# A minibinder against ribosome-binding factor A

The target is ribosome-binding factor A: MTLNTNIKRAQKESLFFKEISTLFMKVSLDDQRLKDIFVNRVELSPDKGLCTVYFYTDQGEDYFKSVLETLKLYKPSLRKALASKINSRRIPELVFKFDNKFEKQFKLEQLLEKIKEENKDKW

The starting binder is: DDEIENVRELNILLYIIRKMAKKVSPKKYKKLLKMIKKLIEMLEDDSDNEVIKALIKKLPKLIIKIIKS

This is the structural model for those sequences.
């Protein structure tokens, strides 16, 4: 894996992240079963045949697994919409996973917020 | 890179709004979602990222205003 190949893959990962996240936000507005998860990042395989879409929810991985079968129902439509947006010969297969790395960071941020330097956290 | 930042911030704002569904009236919740939906449509239409960024920057204060209204 050369530096140029890694840069090209990272650029394509950014493009896929943008398009998949935008499409998923639309899906989650129309399907309440998916309202509590969001796309945090994507990862392309070295051959670009597989795109792993990492979701996060503060309800944890077991909750993500409980909605995974519903999420999979959208895989064909997400791939079709992605194909129309990305000028590429091949659209990768999509695999949906829970983002364990983000969960650790998110819990730390919640703890720091409870220590309370913020004036108005009415989010 | 601005486009990626806009998407990430909108993801987080939508997620936060969703956590508020039980804490605000249905009318306020629908209004908040309508604001997000408009920005999602702007992202899809490849609208000017600086315009989207400026609107996203205003959202936290608008969200608080709607909640308190």
């Amino acid at each position: 894996m050369t530096l140029n190949t890694n840069i090209k893959r990272a650029q394509k990962e950014s493009l896929f992240f943008k398009e998949i996240s935008t499409l998923f936000m639309k899906v989650s507005l129309d399907d309440q079963r998916l309202k509590d998860i969001f796309v945090n990042r994507v990862e392309l395989s070295p051959d670009k045949g597989l795109c792993t879409v990492y979701f996060y929810t503060d309800q944890g991985e077991d909750y993500f697994k409980s909605v995974l079968e519903t999420l999979k129902l959208y895989k064909p439509s997400l791939r079709k919409a992605l194909a129309s947006k990305i000028n590429s010969r091949r659209i990768p297969e999509l695999v949906f996973k829970f983002d364990n790395k983000f969960e650790k960071q998110f819990k730390l941020e919640q703890l720091l917020e409870k220590i309370k330097e913020e004036n108005k956290d009415k989010w | 890179d601005d486009e990626i930042e806009n998407v990430r911030e909108l993801n987080i704002l939508l997620y936060i709004i969703r956590k508020m569904a039980k804490k605000v009236s249905p009318k306020k919740y629908k209004k908040l979602l309508k604001m997000i939906k408009k920005l999602i449509e702007m992202l899809e239409d490849d609208s000017d990222n600086e315009v989207i960024k400026a609107l996203i920057k205003k959202l936290p204060k608008l969200i608080i205003k709607i909640i308190k209204s």

All structures and binding effects here are computed predictions, not measurements.

## Around target K26 and K35

Here is what I40V with E44Q does to this binder: it keeps predicted affinity about the same. The smaller V40 still rests against target M25 and K26, while Q44 replaces a salt bridge to target K26 with a hydrogen bond, which may compensate. The starting sequence remains the working design.

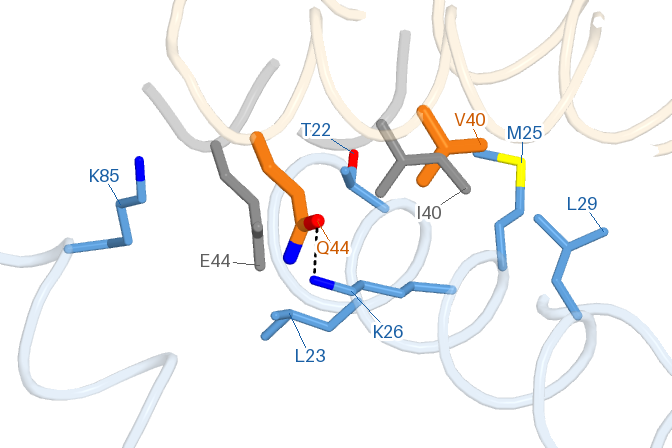
I40V and E44Q near target M25, K26 and K85, with old side chains gray, new ones orange and target residues blue. The close-ups each come from a single predicted structure, whose polar contacts are dashed; only those that persist from model to model count as bonds in the text.

I16L with R18N in the binder is expected to raise affinity. Position 16 has no stable contact before or after. In helix 1, the long R18 reaches target S28, L29 and K35; N18 keeps only the packing and backbone hydrogen bond with K35, while binder L33 now meets target L29. A neutral amide may suit the neighboring lysine better, but neither swap is isolated. Both enter the working design.

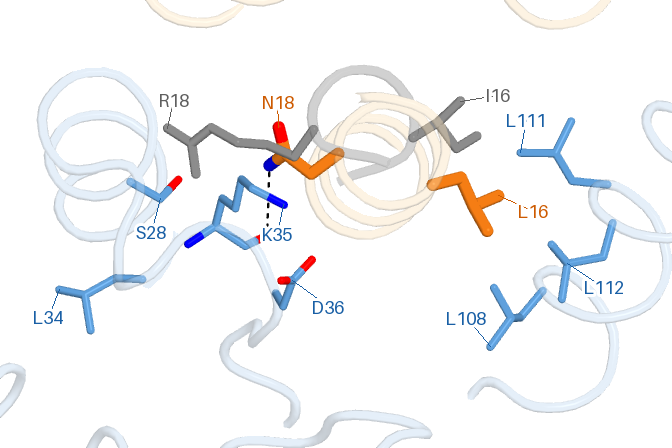
I16L and R18N near target S28, K35, L111 and L112.

## Target F17 and the interface margins

The short version for V7L with K68H: likely worse binding. L7 touches target K18 but loses F17, and binder N11 loses its hydrogen bond to the target V39 backbone. H68 only grazes target K122. The longer leucine may seat helix 1 less well, and the pair is dropped.

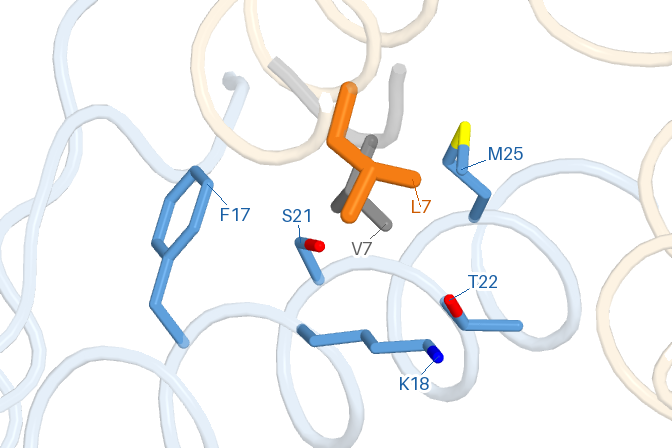
V7L near target F17, K18 and S21.

Against the target, E5Y with P60Y makes for an essentially unchanged binder in the prediction. Neither position holds a lasting contact before or after, so the rings apparently add little. Binder N11 gains a hydrogen bond to target S21, but the variant is not kept.

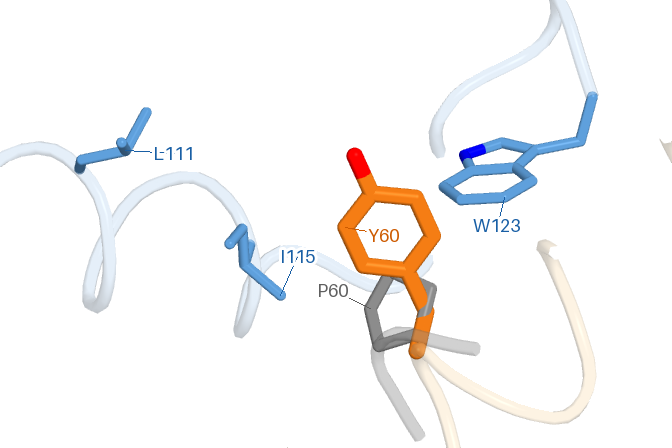
P60Y near target L111, I115 and W123.

## From target K35 to N40

Against the working design, R8I with N18D likely loses on binding by a wide margin. I8 still touches target F17 but cannot make arginine's hydrogen bond to the target N40 backbone. D18 gains a salt bridge to target K35 and loses the bond to its backbone. Losing both hydrogen-bond donors may outweigh the new charge pair, and neither swap stays.

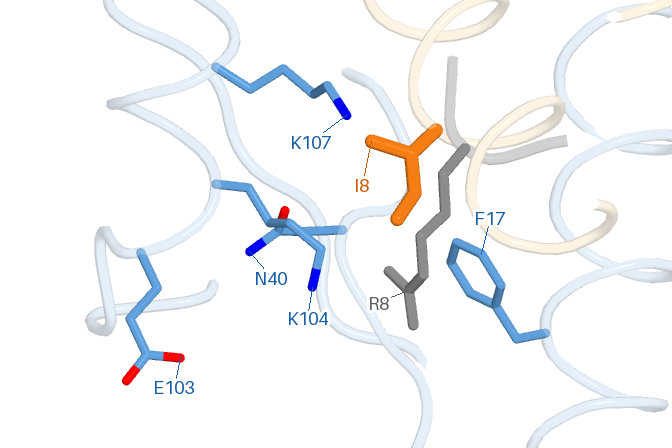
R8I near target F17 and N40.

Predicted affinity after E9K with N11D stands far below that of the working design, which is retained. Position 9 has no steady partner either way. D11 stays against target M25 but loses F38 and the V39 backbone bond. A plausible cost is shielding a negative charge from water beside nonpolar side chains.

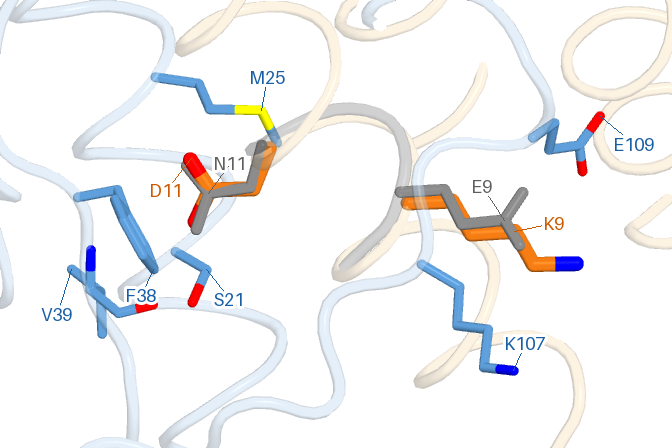
E9K and N11D near target M25, F38, V39 and K107.

## Along binder helix 1

Here is what L14A with A21D does to this binder: it leaves modelled affinity roughly unchanged. A14 no longer reaches target L29, and binder R8 loses its backbone partner at target N40. Possibly offsetting this, D21 hydrogen-bonds to target Q32 and pairs with K35, while binder N18 bonds to target S28. Neither swap is kept.

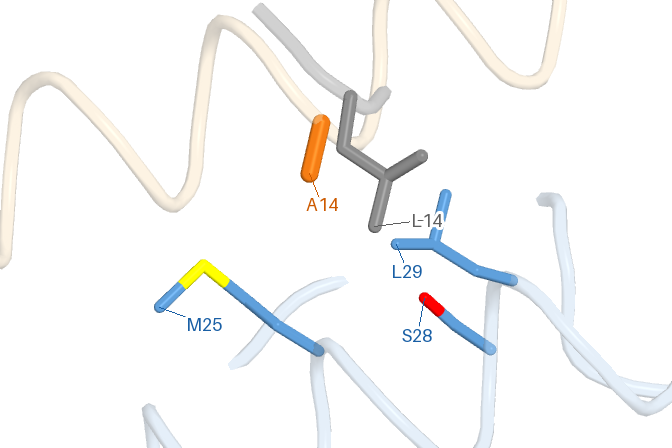
L14A near target M25, S28 and L29.

I12D with L16R in the binder is expected to leave affinity about intact. Neither position engages the target consistently in either form, which may explain why charges are tolerated here. The working design stays as it is.

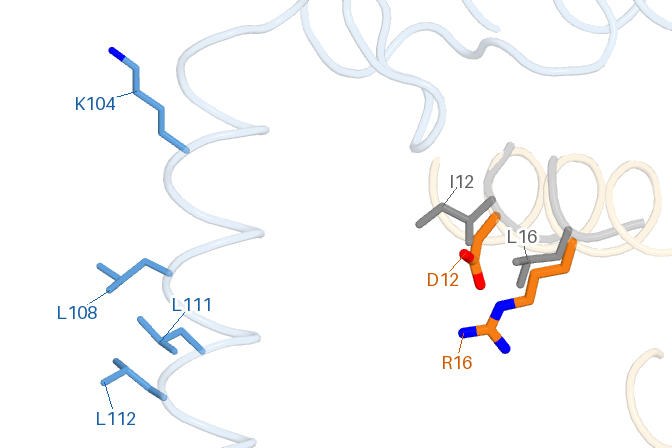
I12D and L16R near target K104, L108, L111 and L112.

The short version for E3D with L10F: likely much worse binding. The shorter D3 loses the salt bridge to target K18 and scarcely reaches it. F10 stays on target M25, but nearby helix 2 contacts rearrange. Lost reach, added bulk or both could be responsible, and the pair is discarded.

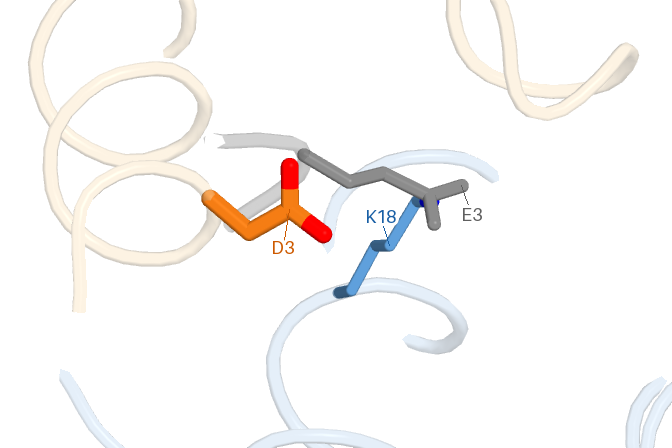
E3D beside target K18.

Against the target, I12L with L14P makes for a far weaker predicted binder. L12 gains target F38 and L111, and P14 retains target M25 and L29. However, the binder shifts, losing the packing of E3 on target K18 and the bond from N18 to the target K35 backbone. Proline lacks a backbone NH and probably distorts helix 1. Neither swap stays.

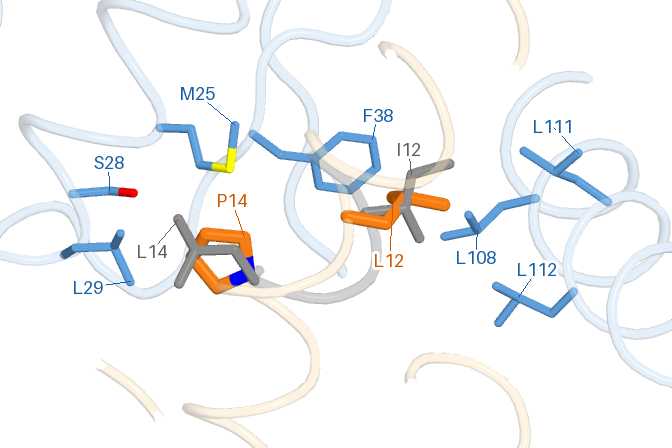
I12L and L14P near target M25, L29, F38 and L111, with the old binder laid onto the new pose.

## The target helix from T22 to L29

Against the working design, L16I with E44N likely ties on binding and is not adopted. Position 16 still lacks a regular partner. N44 gives up target T22 and K26, salt bridge included, and gains a backbone hydrogen bond with target K85. As with E44Q, that salt bridge appears dispensable.

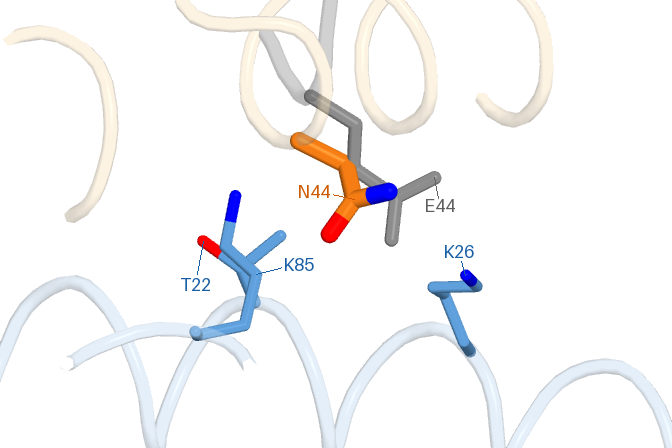
E44N near target T22, K26 and K85.

Computed affinity after L10M with L14R stands about level with that of the working design. Both residues keep their nonpolar partners, and R14 adds hydrogen bonds to target S28 and the backbones of K35 and I37. Losses elsewhere, including binder R8's bond to target N40, may cancel these gains. The variant is set aside.

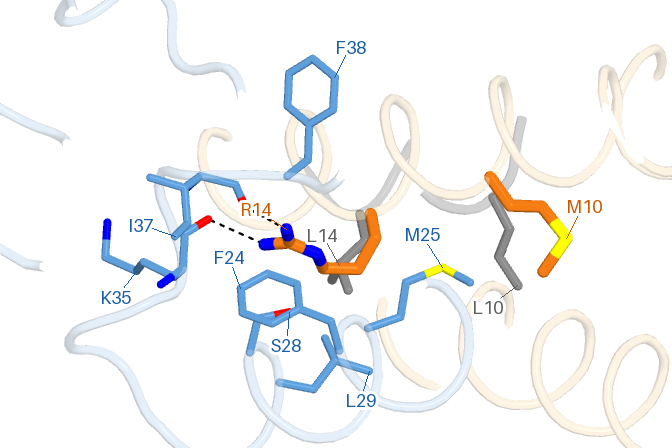
L10M and L14R near target M25, S28, L29, K35 and I37.

Here is what K23I with L33Y does to this binder: it lowers predicted affinity. Position 23 makes no sustained contact. Y33 keeps target L29 and adds a hydrogen bond to its backbone, but binder I40 loses target K26. The ring may displace helix 2, though the contacts do not settle the cause. Both swaps are dropped.

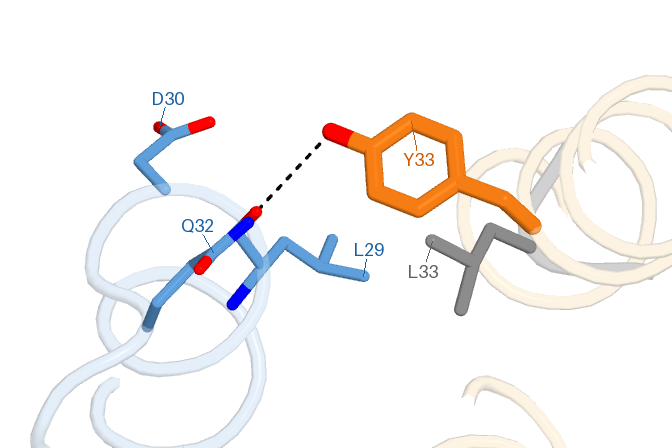
L33Y near target L29, D30 and Q32.

## Target F17, F38 and the neighboring loops

N11F with Y15I in the binder is expected to lower affinity sharply. F11 spreads across target S21, F24, M25, F38 and V39 but forfeits the V39 backbone bond. I15 retains only target F38, losing D36, T57 and the hydrogen bonds to D58. Extra nonpolar contact apparently cannot make up for these losses, and the pair is not kept.

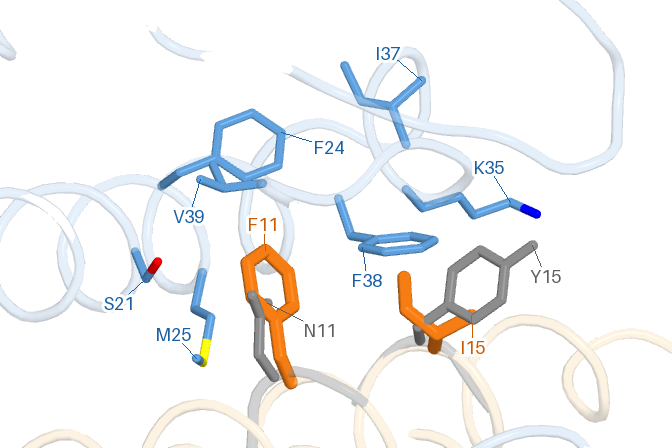
N11F and Y15I near target F24, M25, F38 and V39.

The short version for I4F with N11S: likely better binding. F4 covers target K18 as well as S14 and F17. Binder D1 gains a salt bridge to target K18, and binder R8 a further hydrogen bond to target N40. S11 keeps target M25 without F38 or the V39 bond, so that bond seems inessential. The ring and the smaller polar residue may each help, and both join the working design.

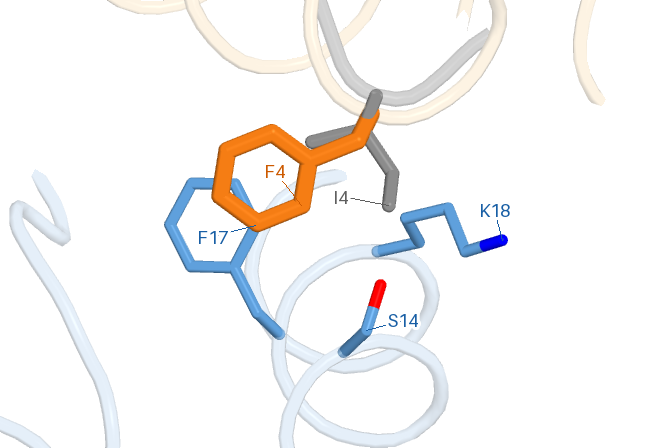
I4F near target S14, F17 and K18.

Against the target, N18A with I63L makes for a much worse binder in the prediction. A18 still touches target K35 but cannot hydrogen-bond to its backbone, and binder D1 and E3 lose contacts with target K18. Position 63 gives up only a faint contact with target I115, making N18A the likelier cause. Neither swap is retained.

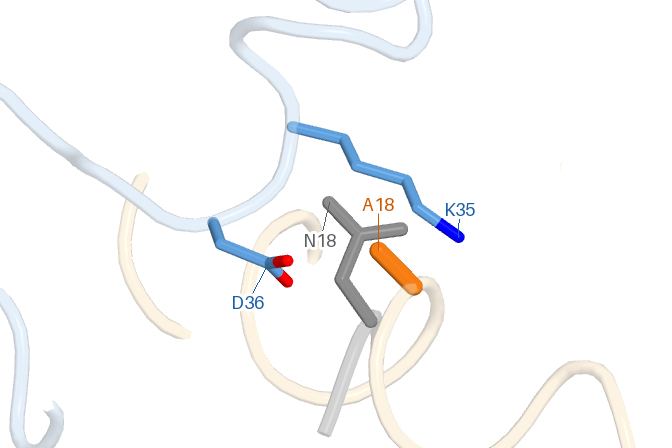
N18A near target K35 and D36.

Against the working design, R8H with Y15I likely loses on binding. H8 keeps target F17 and a hydrogen bond to N40 and adds K104, but misses the N40 backbone. I15 holds target D36, I37 and F38 while losing T57 and the D58 hydrogen bonds. Both Y15I variants fare worse, suggesting that tyrosine's reach and hydroxyl matter. This pair is also left out.

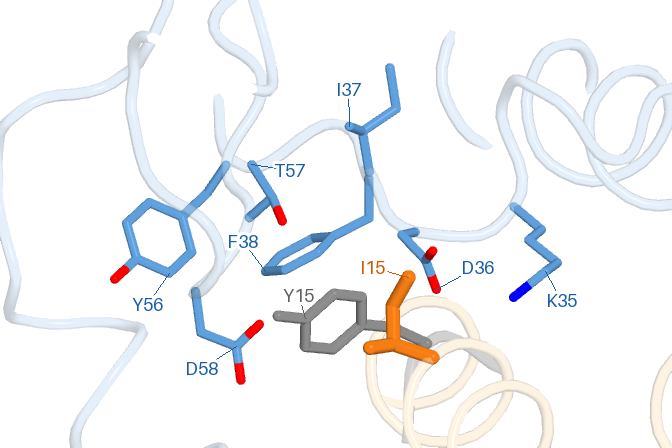
Y15I near target D36, F38, T57 and D58.

## The whole interface

The best predicted design carries I4F, N11S, I16L and R18N: DDEFENVRELSILLYLINKMAKKVSPKKYKKLLKMIKKLIEMLEDDSDNEVIKALIKKLPKLIIKIIKS

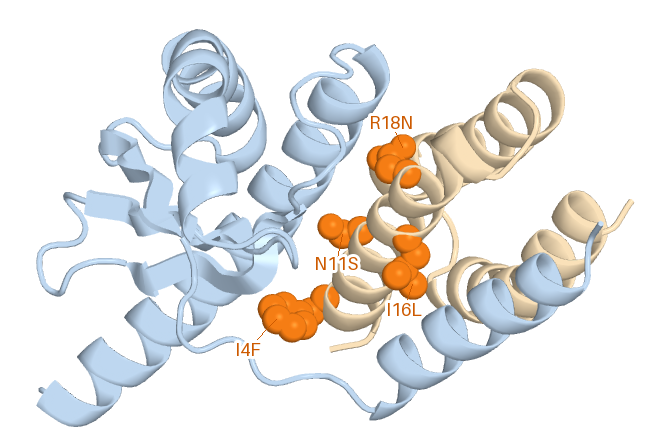
The final complex, with the target pale blue, the binder pale orange and side chains that differ from the start as orange spheres.

The predictions favor an interface carried by binder helix 1. Its nonpolar side places F4 over target S14, F17 and K18, a compact V7 beside it, and L10 and L14 on target M25. Binder L33 and I40 extend this packing from helix 2. In the final model, binder L16 also meets target L111 and L112.

The favored polar side chains donate hydrogen bonds to the target's backbone: binder R8 to target N40, Y15 to target D58, and N18 to target K35. Binder position 11 does best small, polar and neutral, and position 3 may need glutamate's length. Binder positions 12, 14, 16, 40 and 44 appear to allow some variety.

The predictions argue against proline within helix 1, aspartate at binder positions 11 or 18, and removing the donors at 8, 15 or 18. Extra bulk at 7, 11 or 33, or a ring at 10, also accompanies weaker predicted binding. Because every variant pairs two swaps, each single-position preference remains an inference.